Substitutions in an 83-residue minibinder against a bacterial flavodoxin-like domain

Two adjacent tryptophans, set in a loop between a strand and the rest of the fold, are the most distinctive feature of the target site. The target is a flavodoxin-like domain-containing protein from Bacteria. All structures and outcomes below were computed by a structure prediction model; no binding was measured in any assay.

Target sequence: MLFTKKRKLQNPHILVAYFSRSGNTRRIAKAICRQTGGTLFEIQPRTPYPPSYEETVAKAREEIQRGYLPALKERAGGMKPYKTVFIGSPNWWGTLAPPAAAFLAEHGLAGRIVVPFCTYGGSGIEELCGTVARLCPQARVLSAFEAYGPKAKTGAVKRQTGKWLRRIGMIR
Starting binder sequence: GKVRLKLELSGDDMDLSVIPKELSKQYPVNDDGSIEFESEEELYNALVEIIMKELGVKDEEKAKRIAKRIIKVHKEHGKLKKI

The predicted pose of the binder on its target:
Amino acid sequence: MLFTKKRKLQNPHILVAYFSRSGNTRRIAKAICRQTGGTLFEIQPRTPYPPSYEETVAKAREEIQRGYLPALKERAGGMKPYKTVFIGSPNWWGTLAPPAAAFLAEHGLAGRIVVPFCTYGGSGIEELCGTVARLCPQARVLSAFEAYGPKAKTGAVKRQTGKWLRRIGMIR
Amino acid sequence: GKVRLKLELSGDDMDLSVIPKELSKQYPVNDDGSIEFESEEELYNALVEIIMKELGVKDEEKAKRIAKRIIKVHKEHGKLKKI
Repeated sequence: MLFTKKRKLQNPHILVAYFSRSGNTRRIAKAICRQTGGTLFEIQPRTPYPPSYEETVAKAREEIQRGYLPALKERAGGMKPYKTVFIGSPNWWGTLAPPAAAFLAEHGLAGRIVVPFCTYGGSGIEELCGTVARLCPQARVLSAFEAYGPKAKTGAVKRQTGKWLRRIGMIR
Repeated sequence: GKVRLKLELSGDDMDLSVIPKELSKQYPVNDDGSIEFESEEELYNALVEIIMKELGVKDEEKAKRIAKRIIKVHKEHGKLKKI
């Protein structure tokens, strides 16, 4: 059998939106895009989190406790072409980081499939799916994919991502 | 039985940032950064206390769920082992 050059996958109906501070969530988002052909969009707060990890932890905790949704640097544009929106975030205080929550609040996702994914280090994502459901009340929200952040760049996590995407019907 | 924890944090879990610091105040830290506990129950109780007192989680049941998840994840990734 002759090996043919693979075409680059393009799927204009899939958006992969993510927020990442450490880069772990970004690695998962890129793997999803490469395998699905979706459009990658990095969610950035207009005011960046402080460079100090300790200061970022304190700010994130306060924002989450009060339900604060930061202004975003830019919008992803209109949602009309996207039937499926992956939403990625690190696990911050058991839920979405505030910029990821702000993205969901600012973009109309009614009637779409919303697929959460997150990276974690040692705590659960107990409130994350609930937060996504509250922010996307007329969307079909799937169960979140969880990836262990310290191994996000490994081949094993890439294979785990592929198996998951096949299981949910996003790739063959 | 005794357990050995090699606590591994990433920038992805903000709610864990204080735990290594507080555990090191209460328990000797081995040369490789690991901490030993007389039992998994001792580790669990220490985690619940830190989560409630130092992280400000007022709901005890929530603190217990967080502690159980920390233990589960560290077991799954070879970071908590019987000794």

The tryptophans are target Trp92 and Trp93. Around them lie a polar, glycine-rich loop (Gly121 to Glu126), the Ser22–Asn24 segment, and a helix carrying Tyr53, Val57 and Arg61. In the starting design, a binder loop (residues 8–13) and the beginning of helix 1 covered this region, while helix 3 placed basic residues near target Glu126, Glu127 and Glu146. Each mutant was compared with the reference, meaning the best design so far.

1. The first mutant carried Gly11→Ile in the binder loop and Leu55→Gln in helix 2. It was predicted to be harmless, with no real change, and the starting design stayed the reference. Gly11 had made only marginal contact with target Tyr53 and Trp92; Ile11 lay against Arg21, Ser22, Tyr53 and Thr56, and its backbone hydrogen-bonded to Trp92. Gln55 kept the backbone hydrogen bond to Arg61 but lost Leu55's contact with Trp93. The gain and the loss may have offset each other.

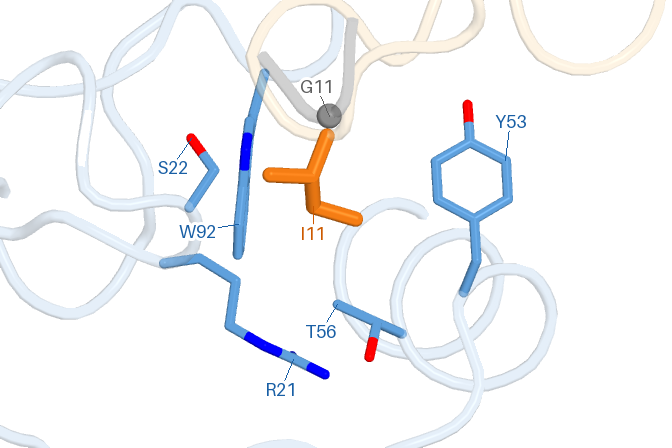
Close-up of Gly11→Ile with target Arg21, Ser22, Tyr53, Thr56 and Trp92; the old side chain is gray, the new one orange and the target residues blue. Here and below, any dashes link polar atoms that lie close in one sampled model; the text goes by what most predictions agree on, which may be fewer bonds.

2. The next mutant combined Asp13→Lys in the loop with Asp15→Asn at the start of helix 1. It underperformed the reference in silico and was set aside. Asp13 had hydrogen-bonded to target Asn91 and Ser123 and to the backbone of Gly121, Gly122 and Ser123; Asp15 had bonded to Ser123 and rested on Trp93. The mutant was not placed confidently, so its own contacts cannot be read. Replacing a short acid with a long, positively charged side chain plausibly disrupted the Asp13 network.

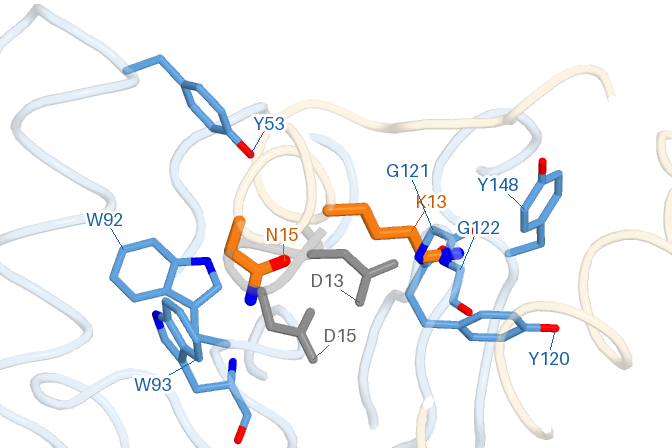
Close-up of Asp13→Lys and Asp15→Asn, laid onto the earlier design's pose, with target Trp92, Trp93, Gly121 and Gly122 among the residues drawn.

3. Val73→Leu, in helix 3, was paired with Lys79→Val near the C-terminus. The modelled interface deteriorated, and the reference was retained. Val73 had sat against target Tyr120, Gly122 and Tyr148, whereas Lys79 had only grazed Tyr148. No reliable placement was obtained for either new side chain. The larger leucine may have been hard to fit where valine had been, but the pair was not separated.

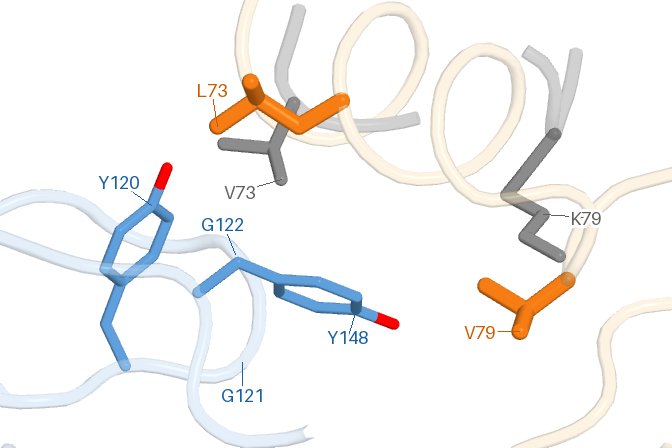
Close-up of Val73→Leu and Lys79→Val with target Tyr120, Gly121, Gly122 and Tyr148.

4. This mutant brought together Asp13→Ser in the loop and Val18→Glu in helix 1. Predicted binding was essentially unchanged, so the reference stood. Ser13 gave up the bonds to Asn91 and the glycine-rich loop, hydrogen-bonding instead to the backbone of target Thr119 and touching Tyr120. Val18 had made no steady contact; Glu18 formed a salt bridge with target Arg61 and lay against Val57. That new charge pairing may have compensated for the lost Asp13 contacts.

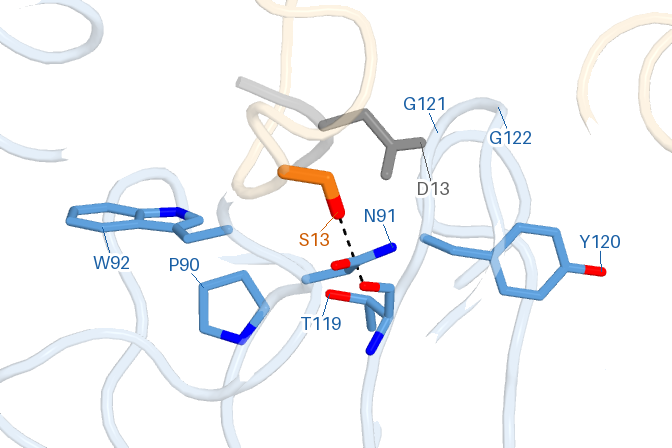
Close-up of Asp13→Ser with target Asn91, Thr119, Tyr120, Gly121 and Gly122 among the residues drawn.

5. Two neighboring loop substitutions followed, Ser10→Asn and Gly11→Pro. Together they were predicted to be helpful, and the double mutant became the new reference. Ser10 had rested on target Pro150; Asn10 instead made a backbone hydrogen bond to Tyr53. Pro11 lay against Ser22 and bonded through its backbone to Trp92, where Gly11 had made only slight contact. Proline is more rigid than glycine, which may have helped hold the loop in place, although the two effects were not isolated.

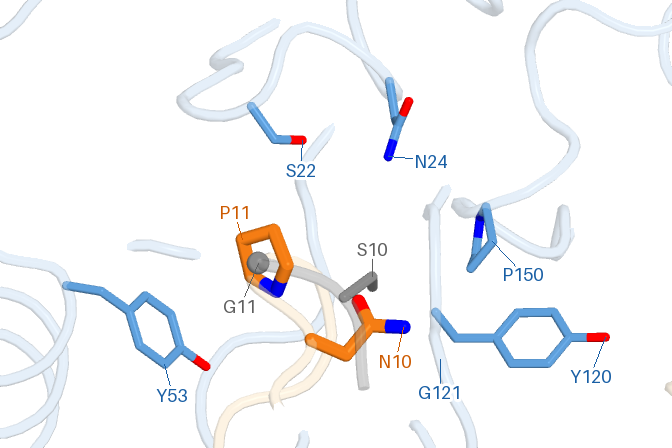
Close-up of Ser10→Asn and Gly11→Pro with target Ser22, Tyr53 and Pro150 among the residues drawn.

6. In helix 1, Asp15→Glu was combined with Pro20→Met. The mutant was far superior to the reference by the score and replaced it. Glu15 preserved the contacts of Asp15, lying against target Trp93 and Ser123 and hydrogen-bonding to Ser123. Position 20 had no steady target contact before or after. Elsewhere, Ser17 gained a hydrogen bond to Tyr53, but a few other contacts disappeared. The contacts do not explain so large a gain; since proline fits poorly within helices, Met20 may have steadied helix 1.

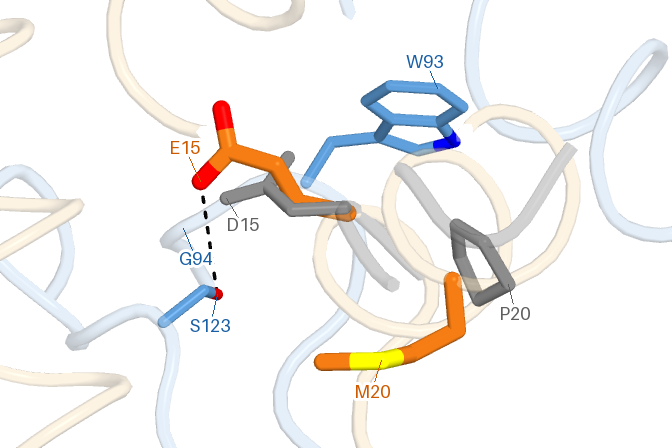
Close-up of Asp15→Glu and Pro20→Met with target Trp93, Gly94 and Ser123.

7. Asn10→Trp and Asp12→His altered the binder loop. The pair was predicted to diminish binding greatly, and the reference was kept. In the reference, Asn10 rested on target Pro150, while Asp12 hydrogen-bonded to Ser22, Asn24 and Thr119 and paired by backbone with Asn91. Trp10 found no steady contact. His12 kept only the bond to Asn24 and leaned on Gly149 and Pro150. Neither the bulk of tryptophan nor the loss of aspartate's negative charge appears to suit this polar corner.

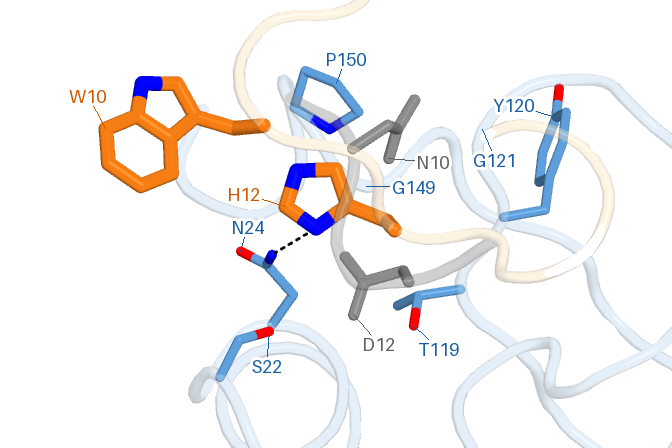
Close-up of Asn10→Trp and Asp12→His with target Ser22, Asn24, Thr119, Gly149 and Pro150 among the residues drawn.

8. Pro11→Arg in the loop accompanied Leu55→Val in helix 2. By the score, this mutant was level with the reference, which was not replaced. Pro11 had touched target Ser22; Arg11 reached Tyr53 instead but came close to Arg21, a like charge. Val55 retained the hydrogen bond to Arg61, which is made by the backbone. The new aromatic contact may have balanced the unfavorable charge proximity.

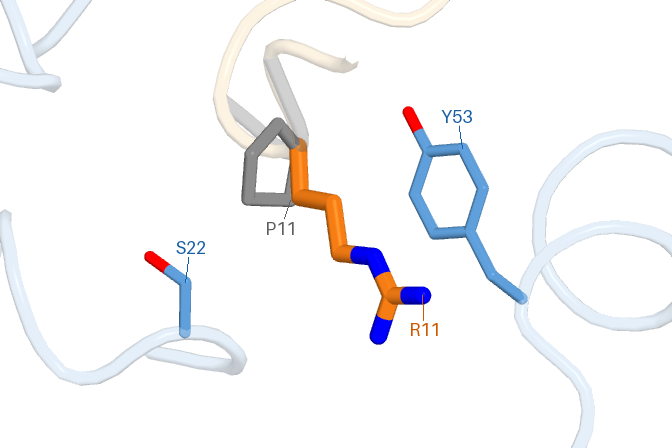
Close-up of Pro11→Arg with target Ser22 and Tyr53.

9. Pro11→Gly was tested with Met14→Pro at the start of helix 1. The modelled interface deteriorated severely, and the reference remained. Gly11 lost the contact with Ser22. Met14 had filled a hydrophobic area formed by target Thr56, Val57, Ala60, Trp92 and Trp93, and its backbone had paired with Asn91. Pro14 kept Val57 and the tryptophans but lost Thr56, Ala60 and the backbone pairing. Proline's lack of a backbone N–H may have contributed.

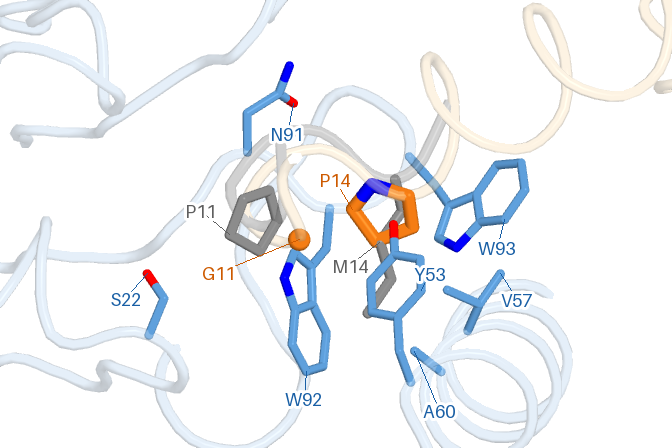
Close-up of Pro11→Gly and Met14→Pro with target Ser22, Val57, Ala60, Asn91, Trp92 and Trp93 among the residues drawn.

10. Asp12→Glu in the loop was joined by Leu16→Pro in helix 1. This mutant strongly underperformed the reference in silico and was not adopted. Glu12 made more hydrogen bonds than Asp12, reaching Ser20, Ser22, Thr25 and the backbone from Arg21 to Thr25, but it lost Thr119 and the backbone pairing with Asn91. Pro16 still touched Gly121. Asp13 also lost several bonds. More contacts at position 12 did not bring a better prediction; a proline within helix 1 may have been costly.

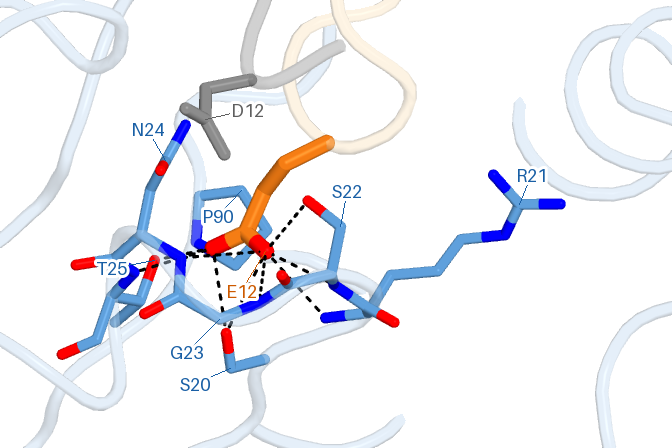
Close-up of Asp12→Glu with target Ser20, Ser22, Asn24 and Thr25 among the residues drawn.

11. Here the acids were changed in length, with Asp13→Glu and Glu15→Asp. The outcome was much inferior to the reference, which stayed in place. Glu13 still bonded to target Asn91, Ser123 and the glycine-rich backbone, and touched more residues than Asp13. Asp15 kept Trp93 but lost Ser123, and Met14 lost its backbone pairing with Asn91. The longer Glu13 may have displaced the neighboring backbone.

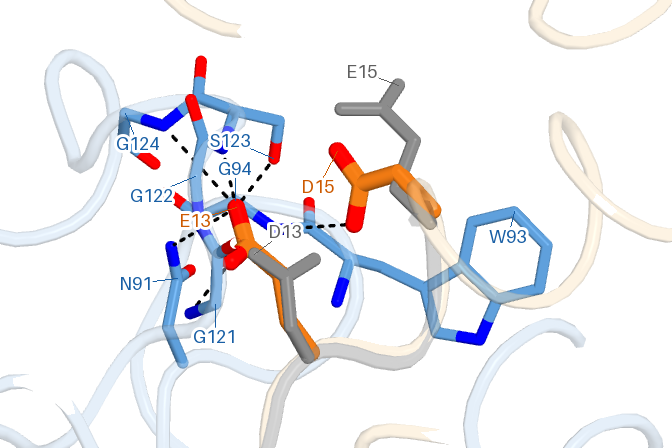
Close-up of Asp13→Glu and Glu15→Asp with target Asn91, Trp93, Gly121, Gly122 and Ser123 among the residues drawn.

12. Met14→Leu and Leu16→Val both fell in helix 1. They were predicted to be very harmful together, leaving the reference unchanged. Leu14 touched target Tyr53, Val57 and Trp92 but lost Thr56, Ala60, Trp93 and the backbone pairing with Asn91. Val16 exchanged Gly121 for Gly122 and Ser123. The shorter, branched leucine may have filled the methionine's site less completely.

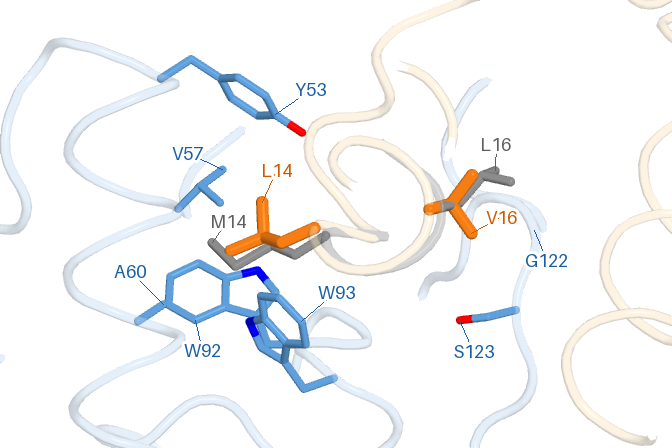
Close-up of Met14→Leu and Leu16→Val with target Val57, Ala60, Trp92, Trp93 and Ser123 among the residues drawn.

13. Leu16→Val appeared again, now with Leu9→Ala in the loop. This combination was predicted to be harmless, neither gaining nor losing appreciably, and the reference held. Leu9 had lain against target Tyr53; Ala9 made no steady contact. Val16 touched Gly122 and Ser123, as in the previous mutant. Small side chains therefore seem tolerated at both positions, which points to Met14→Leu as the likelier source of the earlier loss.

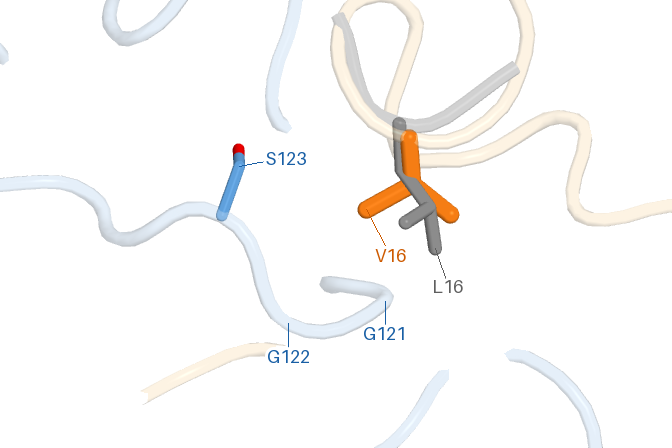
Close-up of Leu16→Val with target Gly121, Gly122 and Ser123.

14. Pro11→Gly returned alongside Asp13→Glu, both in the loop. Predicted binding was greatly diminished, and the reference was not displaced. Gly11 lost Ser22, while Glu13 kept its hydrogen bonds and touched more of the glycine-rich loop. Asp12 and Met14, however, both lost their backbone pairing with Asn91. A more flexible glycine beside a longer acid may have loosened the loop.

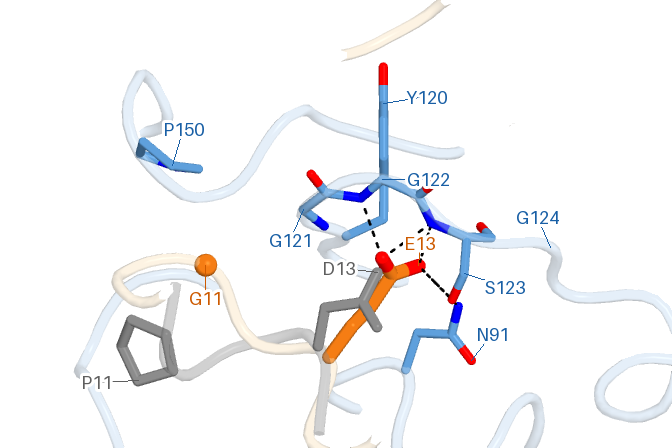
Close-up of Pro11→Gly and Asp13→Glu with target Asn91, Gly121, Gly122, Ser123 and Pro150 among the residues drawn.

15. Asp13→Glu was finally joined by His77→Asn in helix 3. The pair was inferior to the reference by the score, and the reference was carried through. Glu13 retained its bonds to Ser123 and the glycine-rich backbone but lost the one to Asn91. Asn77 still touched target Tyr148 and Lys151 without His77's hydrogen bond to Lys151. Aspartate's shorter length again appears to fit position 13 better, though His77→Asn may have contributed.

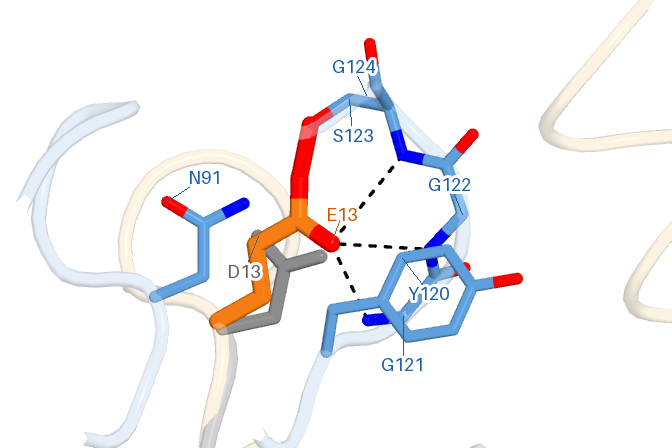
Close-up of Asp13→Glu with target Asn91, Tyr120, Gly121, Gly122 and Ser123 among the residues drawn.

The overall best was the sixth mutant, which carried Ser10→Asn, Gly11→Pro, Asp15→Glu and Pro20→Met and was predicted to be far superior to the starting design.

Final binder sequence: GKVRLKLELNPDDMELSVIMKELSKQYPVNDDGSIEFESEEELYNALVEIIMKELGVKDEEKAKRIAKRIIKVHKEHGKLKKI

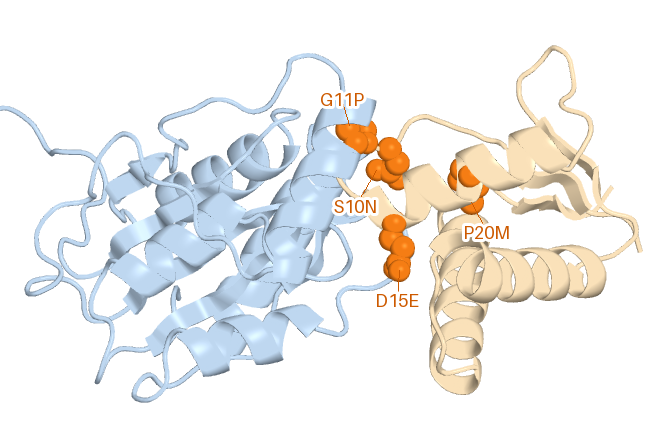
The whole final complex, with the target pale blue, the binder pale orange and the side chains that differ from the start shown as orange spheres.

The predictions favor a binder that meets this target with a short acidic loop running into a helix. Positions 12 and 13 carry the polar contacts and are best left as aspartate: histidine or glutamate at 12, and lysine or glutamate at 13, appeared only in losing pairs, although serine at 13 was tolerated alongside Val18→Glu. Position 14 favors methionine, whose long, flexible, hydrophobic side chain suits Val57, Ala60 and the tryptophans. Position 15 favors glutamate, though its benefit was never separated from that of Met20. At position 11, proline was part of a gain, isoleucine and arginine were tolerated in their pairs, and a return to glycine accompanied two large losses. Positions 9, 16 and 55 accepted smaller or different side chains, but proline at 16 came with a large loss. On helix 3, valine at 73 and the basic residues facing Glu126, Glu127 and Glu146 are reasonable to keep, although those basic residues were never varied. The main things to avoid are lengthening the loop aspartates, reversing their charge, and placing proline in the contacting part of helix 1.